# Side-chain chemistry at the interface between a minibinder and a DUF4440 protein

A surface that mixes hydrophobic and charged groups poses a chemical dilemma: covering its nonpolar parts is favorable, but stripping water from the neighboring charges is costly unless they find new partners. The site studied here, on a DUF4440 domain-containing protein from Pseudomonadota, combined leucine, valine and phenylalanine with lysine, arginine and aspartate. The binder had 70 residues, arranged in two helices. All structures and changes in binding came from prediction, and none was measured experimentally.

Target sequence: MLVLSNPRTKTGRSAGKRSQWLPAMLGAVTALEALSGPAHAAPTEEERAVLAPLLTLLDGLKLHDKNMMQSVLTPDGSASLVRDGKLVQLKLSVFSDRIPFGADKYEEPIYDPLVKIDDNIAMIWAPYDFILNDKLHHCGTDIVTLVRQDGRWLITGIADNSRTNCKPR

Starting binder: MEDVSLEDMGDLLEELEEEYKELEKRLEELIREKGIDDPFDDEEAFEIYLEMMKIAEKMDEIMARILFPR

Predicted complex (target, then binder):
């Protein structure tokens, strides 16, 4: 047991496995009704499989869970982030390692994602808002590239941009 | 942190991460070799830890500028 990261004892982390609750309390099944909007047909099973890594990544961001984020990335992949017209580019391993997890609350909802798939490659176009401490901070579009390896879809690239003039949702 | 251009931040962050991981490896080896229970009790281990914290703070600053644009 190596205590290498921080001499200040952080509040403990609990990695509980709540494996036995499968009542349909806030069941994901009821959330499927929101997908019947007129602008988009319900996603296919393969489209949902391609979206799942992005949703896992964004859930990891929300939960401050670096391992969850890294579980869906190829570490040698690229983040290509455009800020004020300039390109910031780094490996996905560095991007995920260095998310500043502290007291801030992060949320990145995506809207009407477009998915394109050809056999073992895919892309996602996902407009997003970024919510910092319950307030809209910025918005843009996530463009995600994925490959299927060993039966799993993995993110190989993320590009985004950022602006503060956000449309209402 | 106003002195580093956005274009250079990705490369700088990758260089700092490599340096951090090298120090982490050195610290882990030192802990194993000396049987250290608490790095704060060994002068060499503590110095490595302090350098790692300094690098991590710089990396956090850079990432915040990338993730939270004005």
């Amino acid at each position: 047991m190596l205590v290498l990261s921080n001499p200040r004892t952080k509040t403990g982390r609990s990695a509980g496995k709540r494996s036995q609750w499968l009542p349909a309390m806030l069941g994901a099944v009821t959330a499927l009704e929101a997908l019947s909007g007129p602008a988009h047909a319900a996603p296919t099973e393969e489209e949902r499989a391609v979206l799942a890594p992005l949703l896992t990544l964004l859930d990891g961001l929300k939960l401050h869970d670096k391992n969850m984020m890294q579980s869906v990335l190829t570490p040698d992949g690229s983040a290509s982030l455009v800020r004020d017209g300039k390109l910031v580019q780094l490996k996905l391993s560095v991007f995920s390692d260095r998310i500043p997890f502290g007291a801030d609350k992060y949320e990145e909802p995506i809207y009407d994602p477009l998915v394109k798939i050809d056999d073992n490659i895919a892309m996602i176009w996902a407009p997003y808002d970024f919510i910092l401490n319950d307030k809209l901070h910025h918005c843009g579009t996530d463009i995600v590239t994925l490959v299927r390896q060993d039966g799993r879809w993995l993110i190989t690239g993320i590009a985004d941009n950022s602006r503060t003039n956000c449309k209402p949702r | 942190m106003e002195d580093v251009s956005l274009e250079d931040m990705g490369d700088l962050l990758e260089e700092l991460e490599e340096e951090y991981k090298e120090l982490e490896k050195r610290l882990e080896e030192l802990i194993r070799e000396k049987g250290i229970d608490d790095p704060f009790d060994d002068e060499e281990a503590f110095e490595i830890y302090l350098e790692m914290m300094k690098i991590a703070e710089k990396m956090d600053e850079i990432m915040a500028r990338i993730l939270f644009p004005r």

Each variant was built from, and compared with, the best design so far, called the current lead. Edits always refer to the binder.

## The polar edge and the connecting loop

The first variant combined K21R in helix 1 with R70E at the C-terminus. Lys21 had formed a salt bridge with target Asp97, while Arg70 had no stable contact. The pair was expected to reduce affinity. Neither new residue engaged the target consistently. Losing the bridge may have mattered, but the terminal charge reversal could also have contributed.

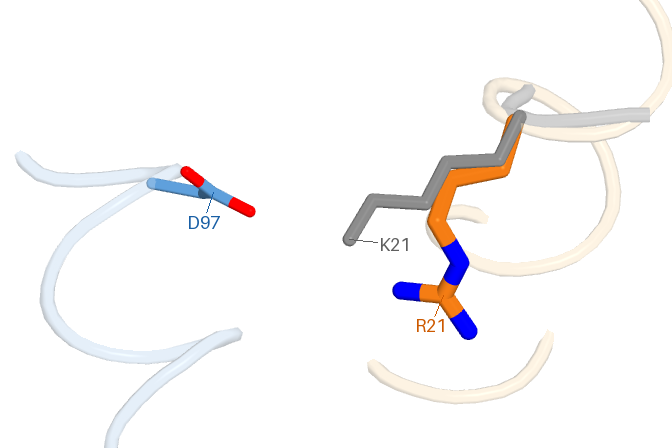
K21R beside target Asp97, with the old side chain gray, the new one orange and target residues blue, as in all close-ups. Throughout, dashed lines are the polar contacts of just the one model drawn; the text follows the consensus of the predictions, so the two can differ.

F40E replaced a phenylalanine in the loop between the helices that rested on target Pro7. Affinity was expected to stay about the same, and the starting design remained the lead. Glu40 made no lasting contact, suggesting that the ring had contributed little.

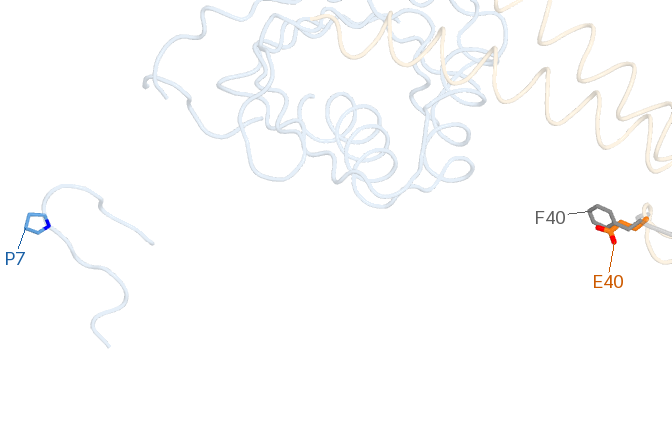
F40E near target Pro7.

## Helix 2 and the hydrophobic patch

D60M and M63F were introduced together in helix 2. Asp60 had been paired with target Arg98, and Met63 had lain against target Phe95, Arg98 and Ile99. This variant was expected to enhance affinity and became the current lead. The binder repositioned, with Met60 against target Arg98 and Gly102, and Phe63 against Leu90, Val94, Phe95 and Arg98. Nonpolar packing apparently outweighed the lost salt bridge, although neither edit could be credited alone.

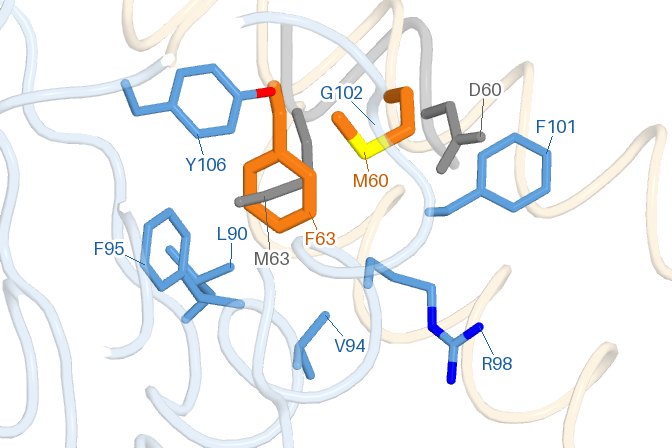
M63F and D60M with target Leu90, Val94, Phe95, Arg98, Phe101, Gly102 and Tyr106.

G10Y and L67Y placed a tyrosine in each helix. Gly10 had only grazed target Val88, Gln89 and Leu90, while Leu67 had brushed Leu81, Arg83, Phe95, His137 and His138. The combination was expected to hurt binding severely. No reliable binding mode emerged, perhaps because one or both rings lacked room.

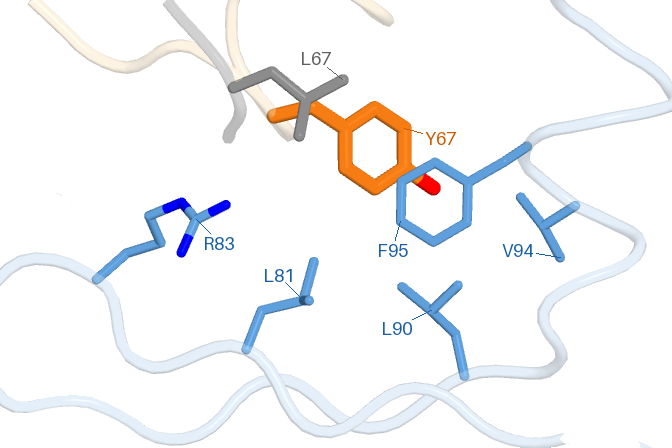
L67Y with target Leu81, Arg83, Leu90, Val94 and Phe95.

## Helix 1 and the flanking loops

The next variant joined E17D in helix 1 with F68Q in the tail. Glu17 had touched target Val94 and the like-charged Asp97 while bridging to Arg98; Phe68 had contacted target Tyr106, Phe130, Leu132 and His137. The edits were expected to help, and both were carried forward. Asp17 kept the same partners, whereas Gln68 merely skimmed His137. Binder Leu67 and Pro69 reached target Phe130 and Thr164, respectively, and binder Glu7 regained a salt bridge to target Lys86. These adjustments may have contributed, but the edits were not tested separately.

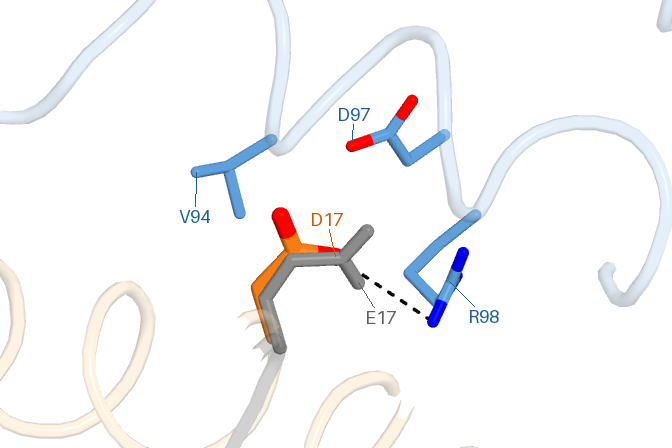
E17D with target Val94, Asp97 and Arg98.

K21G removed the lysine side chain paired with target Asp97. A reduction in affinity was expected. Gly21 had no steady partner, the binder moved, and its residues 53, 57 and 60 left target Phe101. As with arginine here, the bridge was lost, and glycine may also have loosened the helix.

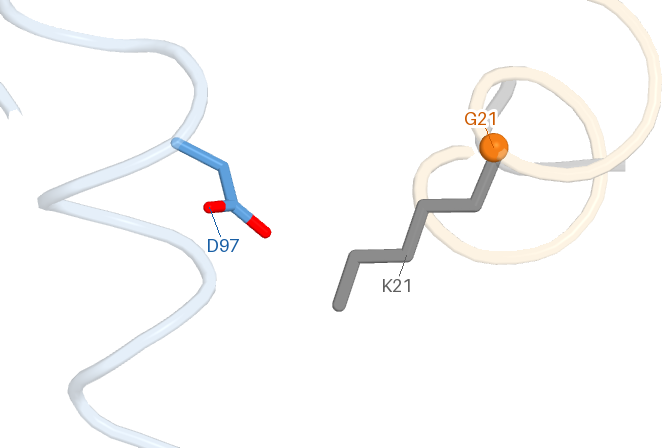
K21G beside target Asp97.

E14G altered a helix 1 glutamate that lay against target Leu90 and hydrogen-bonded to the backbone of Lys91. The edit was expected to hurt. Gly14 made only slight contact with target Val94, so the likely cost was the loss of an anchor on the target's strand.

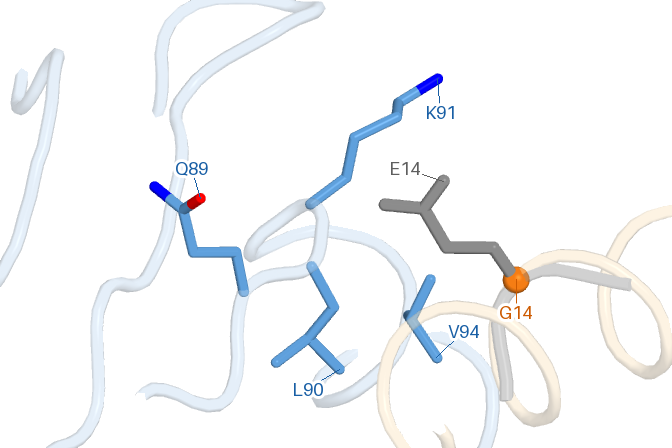
E14G with target Gln89, Leu90, Lys91 and Val94.

E7R reversed the charge of the glutamate bridged to target Lys86, near the start of helix 1. It was expected to reduce affinity sharply. Arg7 scarcely reached target Leu87 and Val88, and the displaced binder lost contacts with Phe101 and Phe130. Repulsion from Lys86 was a plausible cause.

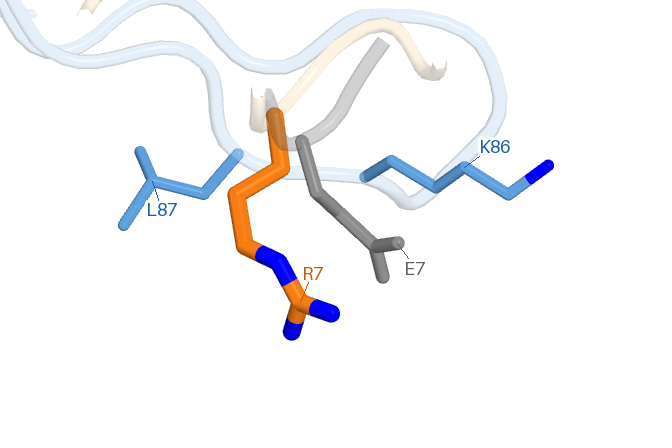
E7R with target Lys86 and Leu87.

F40L revisited the connecting loop, where Phe40 by then had no persistent target contact. Little change in affinity was expected, and the edit was not kept. Leu40 was equally unengaged, consistent with a peripheral position.

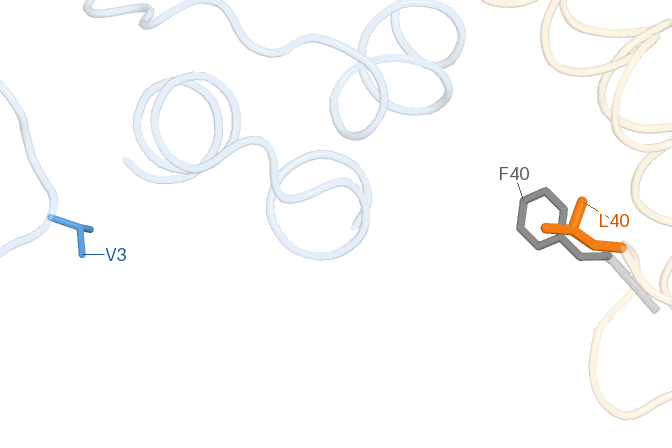
F40L near target Val3.

L13F, at a helix 1 leucine touching target Leu90, was combined with F40N in the same loop. Together they were expected to hurt. Asn40 found no partner, while Phe13 spread across target Leu90, Val94, Phe95 and Arg98. The binder shifted, and its Phe63 lost target Val94. Given the earlier tolerance at position 40, competition between the two rings seemed the likelier explanation.

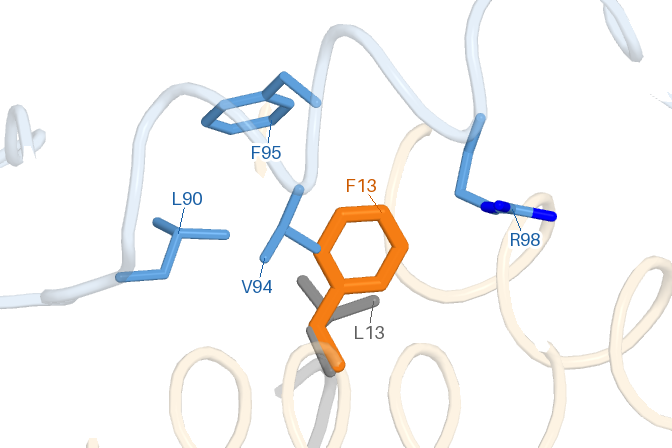
L13F with target Leu90, Val94, Phe95 and Arg98.

D17L and E28I exchanged two helix 1 acids for hydrophobic residues. Asp17 had contacted target Val94 and Asp97 and formed a salt bridge with Arg98; Glu28 had no regular partner. Affinity was expected to fall steeply. The complex could not be modelled with confidence. Leucine may have been ill suited to the charged surroundings of position 17, though an effect of Ile28 could not be excluded.

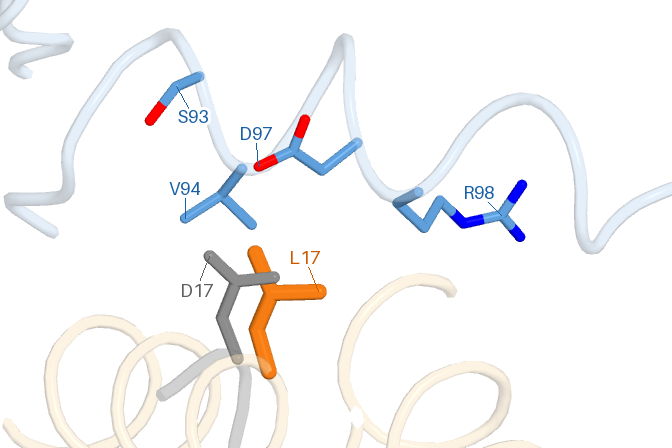
D17L with target Ser93, Val94, Asp97 and Arg98.

E14A again replaced the glutamate that touched target Leu90 and the Lys91 backbone. This edit was expected to reduce affinity greatly. Ala14 held no stable contact, and the bridge from binder Glu7 to target Lys86 disappeared. Since alanine favors helices, the missing glutamate interactions were probably responsible. The contacts did not explain why it fared worse than glycine.

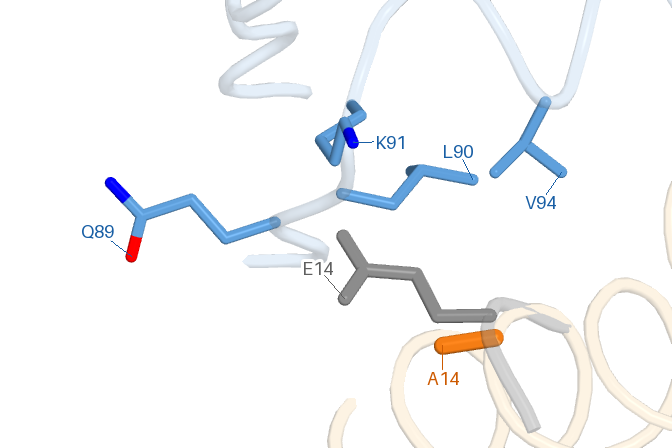
E14A with target Gln89, Leu90, Lys91 and Val94.

## The surface around target Arg98 and Phe101

L27E changed a helix 1 leucine with no steady target contact, while F63G removed the ring lying on target Val94, Phe95 and Arg98. The variant was expected to hurt considerably. Glu27 remained unengaged, Gly63 only grazed target Arg98 and Pro100, and the binder shifted. Emptying the hydrophobic center was the probable cause, although Glu27 might also have disturbed the fold.

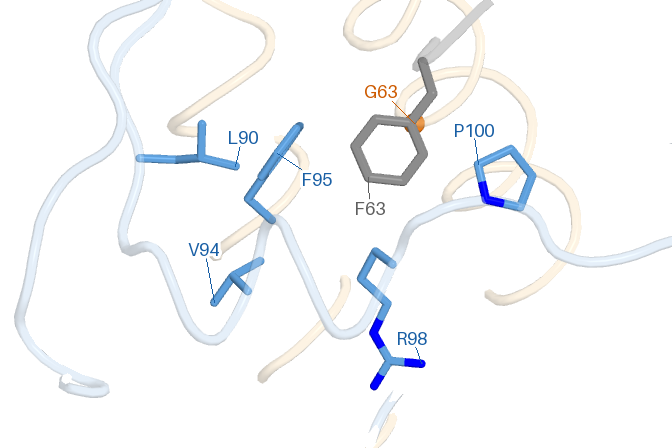
F63G with target Leu90, Val94, Phe95, Arg98 and Pro100.

M53E replaced a helix 2 methionine that touched target Pro7 and Phe101. It was expected to enhance affinity, and the variant became the current lead. Glu53 itself had no consistent contact, but binder Met60 gained target Ile99 and Gly102, and Phe63 also reached Ile99. The benefit may therefore have been indirect, through a better seating of helix 2.

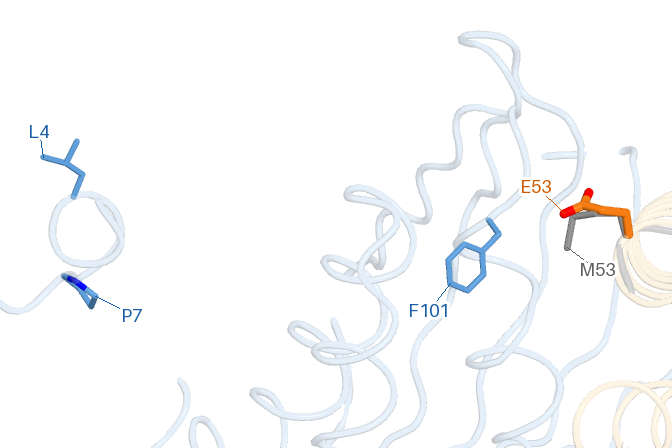
M53E with target Leu4, Pro7 and Phe101.

Y20F removed the hydroxyl from a helix 1 tyrosine resting on target Arg98. The edit was expected to help and was retained. In the shifted complex, Phe20 lay against target Asp97 and Phe101, and binder Tyr49 and Glu53 also met Phe101. Binder Glu24 formed a salt bridge with target Lys66, while Lys21 lost its bridge to Asp97. Without a hydroxyl to desolvate, the ring probably suited this aromatic neighborhood better.

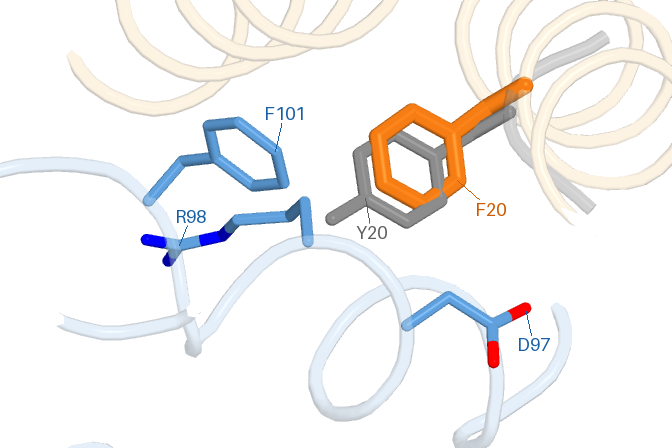
Y20F with target Asp97, Arg98 and Phe101, the old binder superimposed on the new pose.

A56V enlarged a helix 2 alanine in contact with target Phe101. Reduced affinity was expected. Val56 still touched Phe101, but binder Asp17 and Phe20 lost their packing against target Asp97, and the Glu24 bridge to target Lys66 broke. The branched side chain may have wedged this region apart.

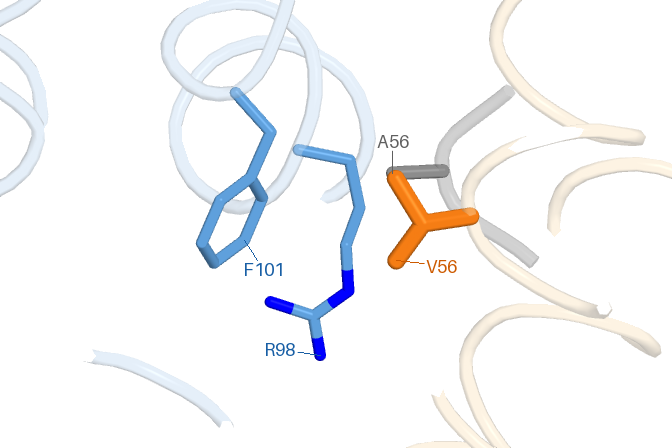
A56V with target Arg98 and Phe101.

## The binder's tail

P69S replaced a proline that leaned on target His137. The edit was expected to hurt. Ser69 made only glancing contact with target Arg83, and the binder moved, drawing Phe63 away from target Leu90 and Val94. Proline's rigidity may have helped to position the adjoining helix.

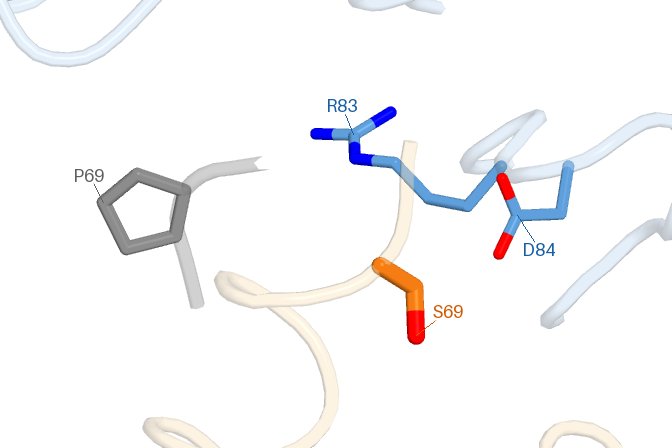
P69S with target Arg83 and Asp84, the old binder superimposed on the new pose.

## Requirements of the site

The best design carried E17D, Y20F, M53E, D60M, M63F and F68Q. Its interface was modelled with confidence, and it was expected to bind far more strongly than the starting design.

Final binder: MEDVSLEDMGDLLEELDEEFKELEKRLEELIREKGIDDPFDDEEAFEIYLEMEKIAEKMMEIFARILQPR

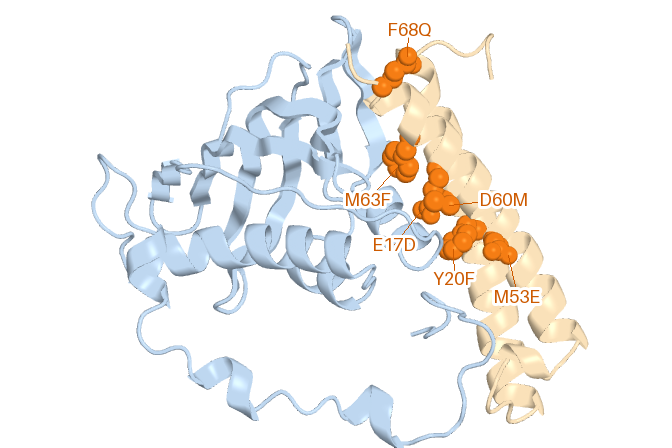
The final complex, with the target pale blue, the binder pale orange and side chains that differ from the start as orange spheres.

The predictions favored a hydrophobic center, with binder Phe63 on target Leu90, Val94, Phe95 and Arg98, supported by Leu13 and Met60. Around target Phe101, they preferred phenylalanine to tyrosine at binder position 20, glutamate to methionine at 53, and a small alanine at 56.

At the edges, they favored binder Glu14 for its hydrogen bond to the target Lys91 backbone, Glu7 beside target Lys86, Asp17 and Lys21 near target Asp97, and Pro69 against target His137. Individual salt bridges came and went among the improved designs, so suitable charge appeared to matter more than any fixed pairing. Position 40 tolerated both acidic and aliphatic replacements.

The predictions argued against positive charge at binder position 7, truncation at 14 or 21, valine at 56 and serine at 69. Less certainly, because the edits came in pairs, they also disfavored glycine at 63, leucine at 17, and added aromatic bulk at 10, 13 or 67.